# Reshaping a minibinder against a Vibrionaceae anti-anti-sigma factor

The starting design is a helical minibinder of 88 residues that meets its target, an anti-anti-sigma factor from Vibrionaceae, with helices 1, 3 and 4. Every structure and outcome here is a computer prediction, with nothing measured in the laboratory.

Target sequence, possibly one domain of the protein: MDCLLGESLEISTVMDAKIQYAEWLKQSSLLRVNASQVSKVDTAGVQLLASLFVSAKQLNVAIELSESSAVLTEAFVTLGLTSVFNDETDG

Starting binder: SSLKENLELFNRIVAAYEKGDISEEAREEFASLSDEEKAEVFREMARRMEEVREMVREQVGGDPELLEKIEEHNDRFSEAVRRVIEEQ

Co-folded model of the target and the binder:
Amino acid sequence: MDCLLGESLEISTVMDAKIQYAEWLKQSSLLRVNASQVSKVDTAGVQLLASLFVSAKQLNVAIELSESSAVLTEAFVTLGLTSVFNDETDG
Amino acid sequence: SSLKENLELFNRIVAAYEKGDISEEAREEFASLSDEEKAEVFREMARRMEEVREMVREQVGGDPELLEKIEEHNDRFSEAVRRVIEEQ
């Protein structure tokens, strides 16, 4: 299932995202999360996205992150969450 | 201004604070809100932060190393929010 992230992953949008992420986890055994539109993030938004990836793995829902923006990539590196979003660091 | 717009504004102040910067435009605009509007933002920020922490703790509780990293960053974010609130 293709899952498009919105432009903002921030505390102002996390309640809508929480609902959306819960729905994605119920709807498919495969989530292809696309981050191409993400331009703004904060700690709350990135942490909630991390919880989606962790929850998917715990529920045996396959999940991958694609087209991560520089702003999002820098944020999960800064927060020490790179391993949550990357199953394999194959360059 | 709607609550969502005011949350976005406040979060710009918090984000700047976390970088060691000041967003003068956001601070001036937020300062123009009524005391009631500001209080609503502070309550909603606290509520959302608690919900995110609760959800994350529940879903990553099986990985204690990851949970510790997540909790550390959530604690730092919460502290930044608290300090910015004290400044308003």

Binder helix 1 reaches the target's loop at Glu10, Ile11 and Ser12. Helix 3 runs from that loop past target Met15 and Lys18 to Leu48, Ser51 and Val54, while helix 4 covers target Thr43, Gln47, Leu79 and Leu81. Each candidate is made from the best design so far, the incumbent, and compared with it.

## Around the target's Ile11 loop and Thr43

The first candidate carries Glu18→Arg in helix 1, where the glutamate only grazes target Thr43. It is predicted to bind better. Arg18 forms a hydrogen bond to Thr43, probably helped by its longer reach. Elsewhere, binder Val52 meets target Ala44 and binder Gln59 bonds to target Ser51, while binder Asn11 loses its bond to target Asp42. This candidate becomes the incumbent.

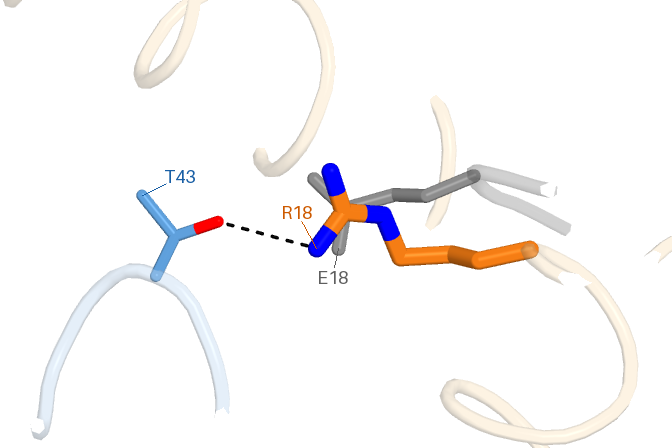
Glu18→Arg beside target Thr43, with the old side chain in gray, the new one in orange and target residues in blue. In every panel, a dashed line is a polar contact in that particular model; the description keeps to bonds found in a majority of the models.

Arg48→Gly alters a helix 3 residue that hydrogen-bonds to the backbone of target Ile11 and Ser12 and rests against Ile11 and Met15. The substitution is computed to be highly unfavorable, and the model cannot place the binder with confidence. Glycine has no side chain to make these contacts, and it may also weaken the helix.

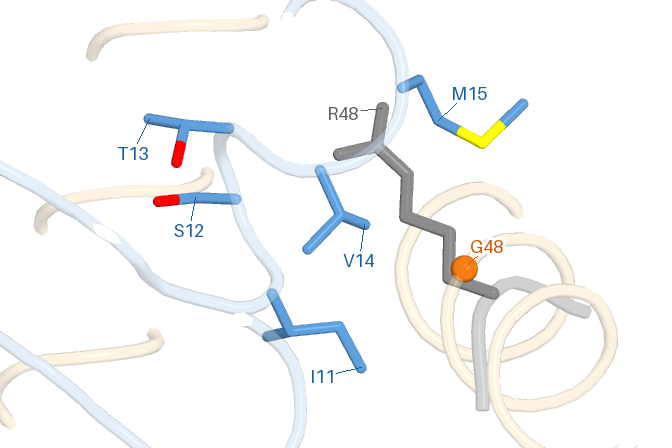
Arg48→Gly with target residues Ile11 through Met15.

Back in helix 1, Glu8→Arg replaces a side chain that lightly brushes target Ser12. Predicted binding is essentially unchanged. The arginine makes equally little contact, suggesting that this position is too peripheral for its charge to matter much. The incumbent keeps Glu8.

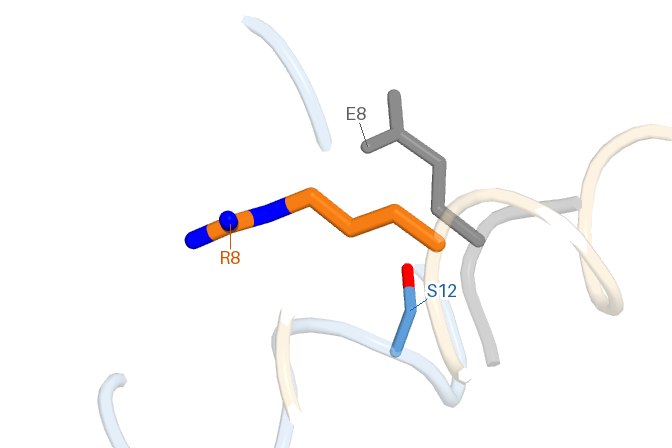
Glu8→Arg near target Ser12.

Arg48→Gln puts a neutral polar side chain in place of the arginine that holds the backbone of the target's Ile11 loop. It is predicted to destabilize the complex severely, and no reliable binding mode emerges. Glutamine can donate hydrogen bonds, but it is probably too short to reproduce arginine's, and it lacks the charge.

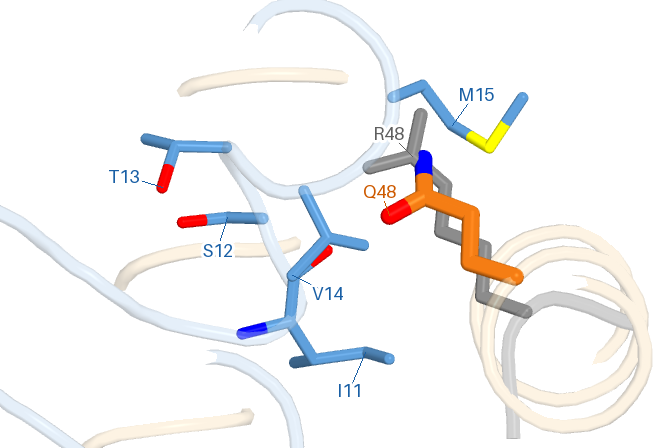
Arg48→Gln facing the target stretch from Ile11 to Met15.

The next candidate combines Arg47→Glu and Lys69→Phe. Binder Arg47 has no consistent contact with the target, while Lys69, in helix 4, lies against target Leu79 and Gly80. The pair is predicted to bind far worse, leaving the binder's position uncertain. The charge reversal might disturb the binder itself, or the ring might fit poorly beside Gly80, but the two effects cannot be separated.

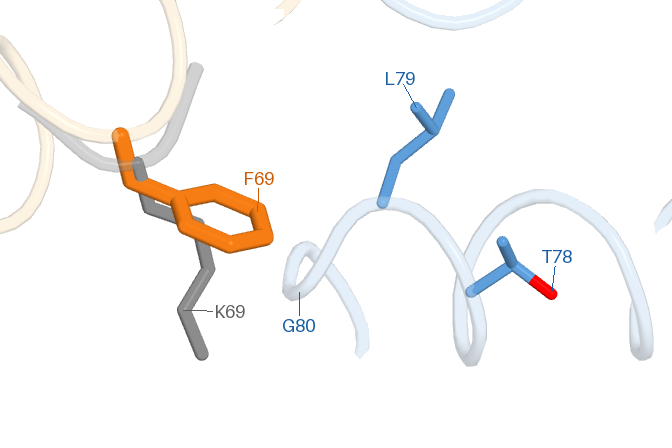
Lys69→Phe beside target Thr78, Leu79 and Gly80.

Leu7→Phe and Met49→Gln also come together. Binder Leu7 scarcely reaches target Ser12, and binder Met49 packs against target Ile11. The combination is computed to be unfavorable. Phe7 now contacts both Ile11 and Ser12, but Gln49 hardly meets Ile11. Losing a hydrophobic partner for that isoleucine may outweigh the new contact, although neither substitution is tested alone.

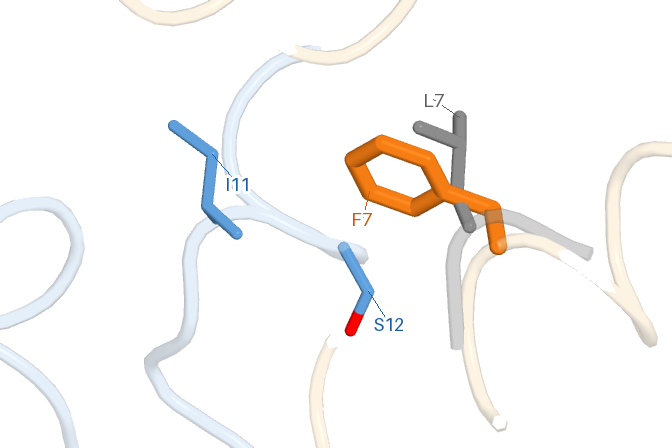
Leu7→Phe next to target Ile11 and Ser12.

Arg48→Lys keeps the positive charge of the residue that spans target Ile11, Ser12 and Met15. The model predicts far worse binding and finds no dependable placement. Taken with glycine and glutamine, this suggests that the site needs arginine's flat guanidinium group, which can donate hydrogen bonds to neighboring backbone carbonyls at once. The incumbent retains Arg48.

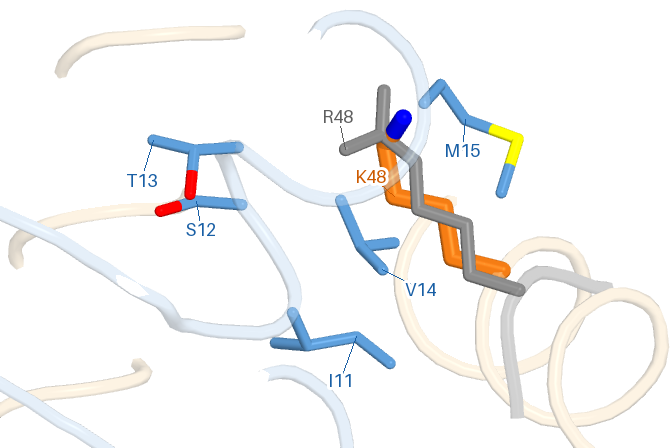
Arg48→Lys alongside target Ile11, Ser12, Thr13, Val14 and Met15.

## Helix 3 opposite target Ala44 and Gln47

Val52→His changes a small hydrophobic residue that sits against target Ala44. It is predicted to stabilize the complex greatly. His52 preserves that packing and adds a hydrogen bond to target Gln47, so its ring seems to suit a spot with both nonpolar and polar neighbors. Binder Asn11 regains its bond to target Asp42, and binder Lys69 bonds to the backbone of target Gly80, though a little packing is lost elsewhere. This is the new incumbent.

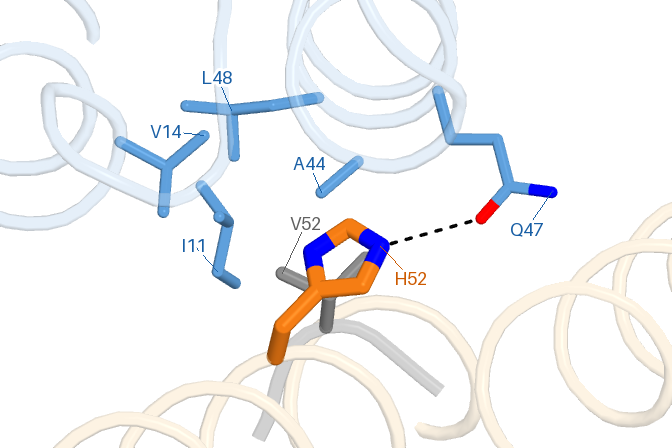
Val52→His among target Ile11, Val14, Ala44, Gln47 and Leu48.

His52→Phe exchanges that ring, with its Ala44 packing and Gln47 bond, for a nonpolar one. The candidate is predicted to bind much worse. Phe52 touches both target residues but cannot hydrogen-bond to Gln47, and the backbone bonds from binder Lys69 to target Gly80 and binder Ile70 to Gln47 disappear. Since both valine and phenylalanine trail histidine, its advantage probably lies in polarity more than bulk.

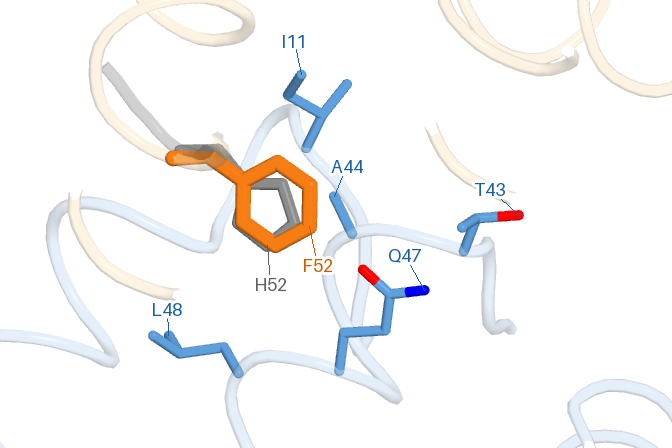
His52→Phe with target Ile11, Thr43, Ala44, Gln47 and Leu48.

Another candidate pairs His52→Phe with Gln59→Phe, changing both the partner of target Gln47 and a glutamine that touches and hydrogen-bonds to target Ser51. The result is computed to be unfavorable, though less so than His52→Phe alone. Phe59 spreads across target Gln47, Ala50, Ser51 and Val54, while binder Val60 and Leu66 lose their packing on target Val54 and Val84. The broad new contact may partly offset the loss of histidine, but the incumbent stands.

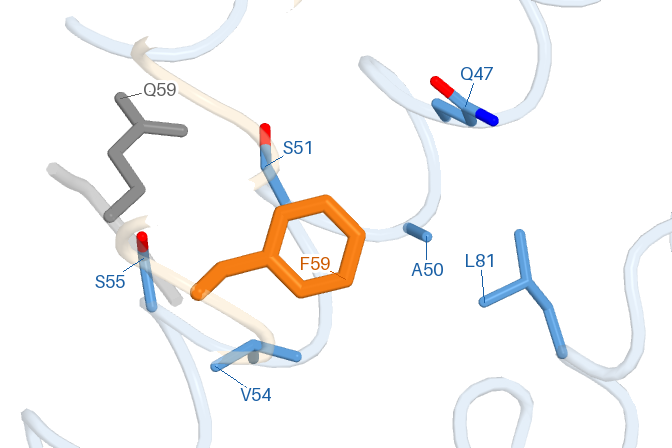
Gln59→Phe among target Gln47, Ala50, Ser51, Val54, Ser55 and Leu81.

## Binder helices 2 and 4

Glu25→Val lies in helix 2, where the glutamate makes no lasting contact with the target. The substitution is predicted to destabilize the complex sharply, and the model no longer settles on a binding mode. Interface contacts do not explain this. Valine's weak preference for helices could affect the binder's fold, but that is conjecture.

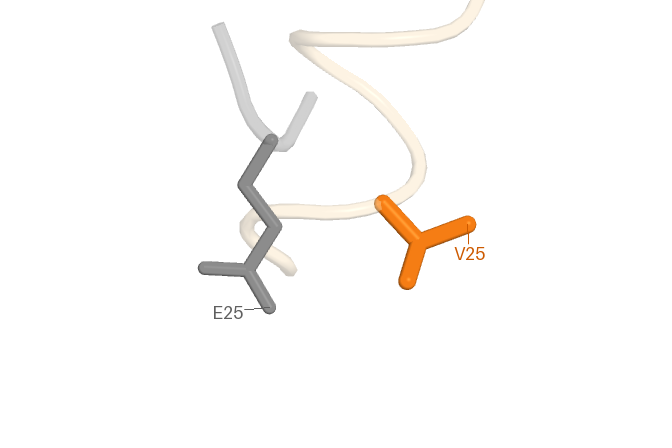
Glu25→Val, with no target residue near enough to be drawn.

In helix 4, Asn74→His accompanies Phe77→Ser. Asn74 hydrogen-bonds to target Gln47, and Phe77 covers target Ile11, Asp42 and Thr43. This candidate is predicted to bind far worse. His74 only skims Gln47, and Ser77 keeps just a faint contact with Thr43. Giving up a hydrogen bond and a broad aromatic surface is the likely cost, in unknown shares.

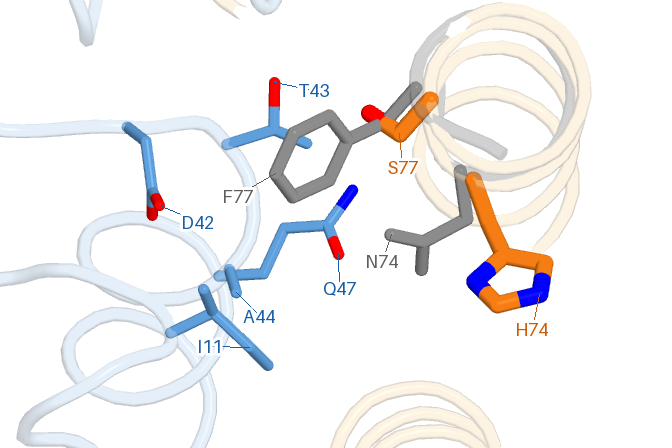
Phe77→Ser and Asn74→His with target Ile11, Asp42, Thr43, Ala44 and Gln47.

Lys69→Gln and Phe77→Tyr alter the lysine bonded to the backbone of target Gly80 and the ring lying on target Ile11, Asp42 and Thr43. Together they are computed to be strongly unfavorable. Gln69 bonds to the backbone of target Leu79 and Gly80, and Tyr77 bonds to Asp42 and stays on Thr43 but leaves Ile11. The lost Ile11 packing or the lost lysine charge could be responsible. Either way, added hydrogen bonds do not guarantee a predicted gain, and the His52 incumbent remains.

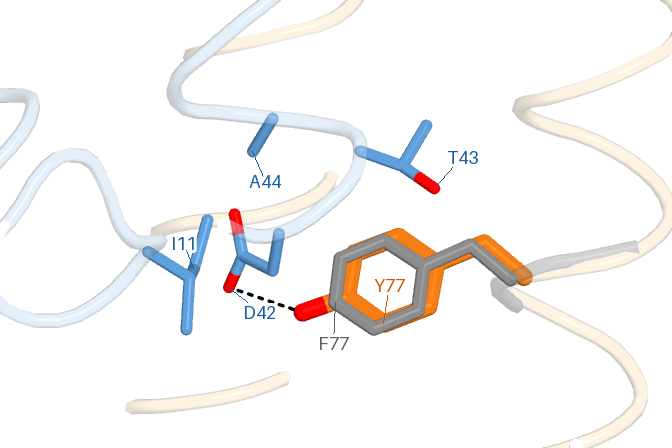
Phe77→Tyr with target Ile11, Asp42, Thr43 and Ala44.

## The target's Gln47–Val54 helix and nearby Asp42

Met55→Ile and Val60→Leu both fall in helix 3. Met55 rests on target Lys18 and Leu48, and Val60 on target Val54. The pair is predicted to stabilize the complex. Ile55 keeps only the Lys18 contact, whereas Leu60 reaches target Ser51 as well as Val54. Binder Val56 also settles against target Gln47, while the Asn11 and Lys69 bonds to target Asp42 and Gly80 drop out. A snugger fit along the target helix is a plausible reason, though neither substitution can be credited alone. Both pass into the new incumbent.

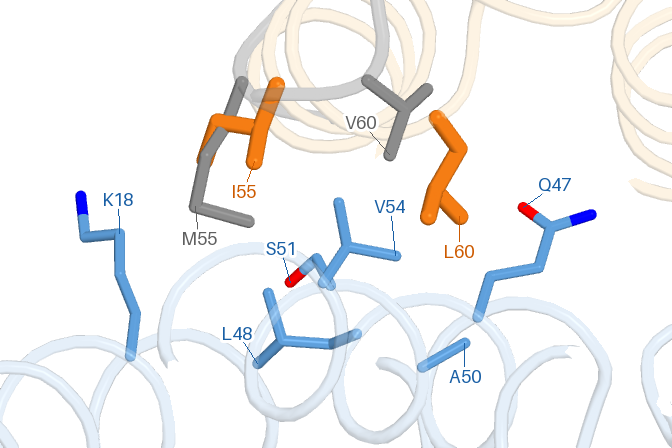
Val60→Leu and Met55→Ile with target Lys18, Gln47, Leu48, Ala50, Ser51 and Val54.

Gln59→Phe now appears by itself, again replacing the glutamine that packs against and bonds to target Ser51. Here it is predicted to bind much worse. The ring loses the hydrogen bond and lies against target Lys18, Leu48 and Ser51, a different position from the one it takes alongside Phe52. Its value seems to depend on its neighbors, and with His52, Ile55 and Leu60 it may be unable to make up for the glutamine.

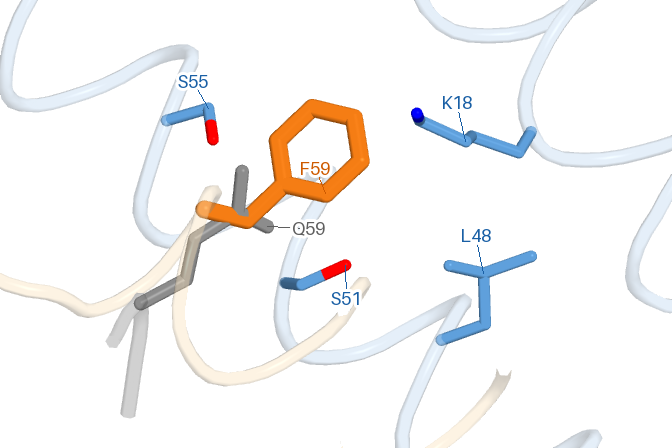
Gln59→Phe near target Lys18, Leu48, Ser51 and Ser55.

Ile70→Val shortens a helix 4 side chain that leans on target Gln47. The computed effect is neutral. Val70 preserves the packing and adds a backbone hydrogen bond with Gln47, and a few polar contacts return elsewhere as binder Val56 leaves that residue. Isoleucine's extra carbon appears dispensable, but with no clear gain the incumbent keeps Ile70.

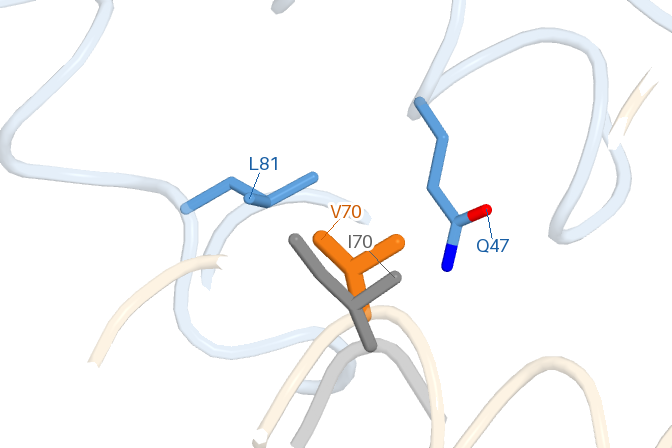
Ile70→Val beside target Gln47 and Leu81.

Val14→Gln changes a residue in binder helix 1 that has no regular target contact. It is predicted to destabilize the complex markedly. Gln14 just grazes target Asp42, while binder Arg18 loses its bond to target Thr43 and binder Glu51 loses its salt bridge to target Lys18. The valine may help hold the binder's helices in position, a role that a longer polar residue could disrupt.

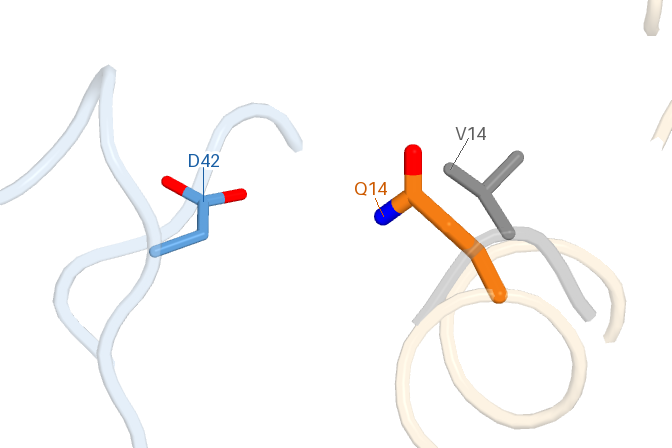
Val14→Gln near target Asp42.

## What this target wants from a binder

The best design carries Glu18→Arg, Val52→His, Met55→Ile and Val60→Leu. It is predicted to bind far better than the starting design, with a confidently modelled interface.

Final binder: SSLKENLELFNRIVAAYRKGDISEEAREEFASLSDEEKAEVFREMARRMEEHREIVREQLGGDPELLEKIEEHNDRFSEAVRRVIEEQ

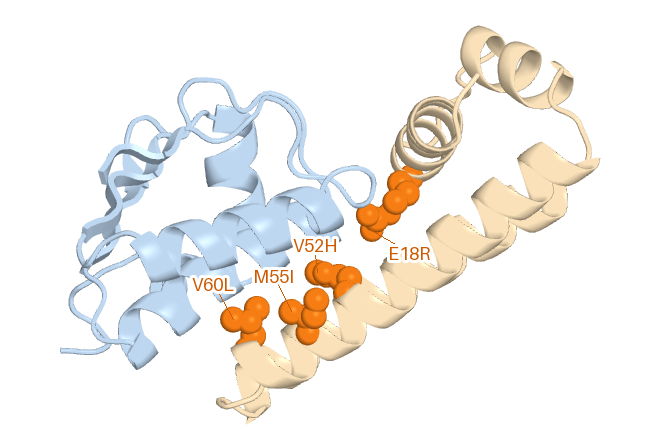
The final complex, with the target in pale blue, the binder in pale orange and the side chains that differ from the start as orange spheres.

The predictions favor arginine at binder position 48, holding the backbone of target Ile11 and Ser12, and histidine at position 52, packing on target Ala44 while bonding to Gln47. They also favor Arg18 reaching target Thr43 and the Ile55 and Leu60 pair against target Lys18, Ser51 and Val54, with Gln59 kept as a polar partner for Ser51. Hydrophobic Met49 and Phe77 around target Ile11, and Asn74 at target Gln47, look worth preserving, although that evidence comes only from paired substitutions.

Binder position 8 tolerates a charge reversal, and position 70 accepts valine. The predictions argue against glycine, glutamine or even lysine at 48, phenylalanine at 52, and phenylalanine at 59 in the final setting. They also warn against treating residues without target contacts as free to change, since Val14→Gln and Glu25→Val each carry a large computed penalty.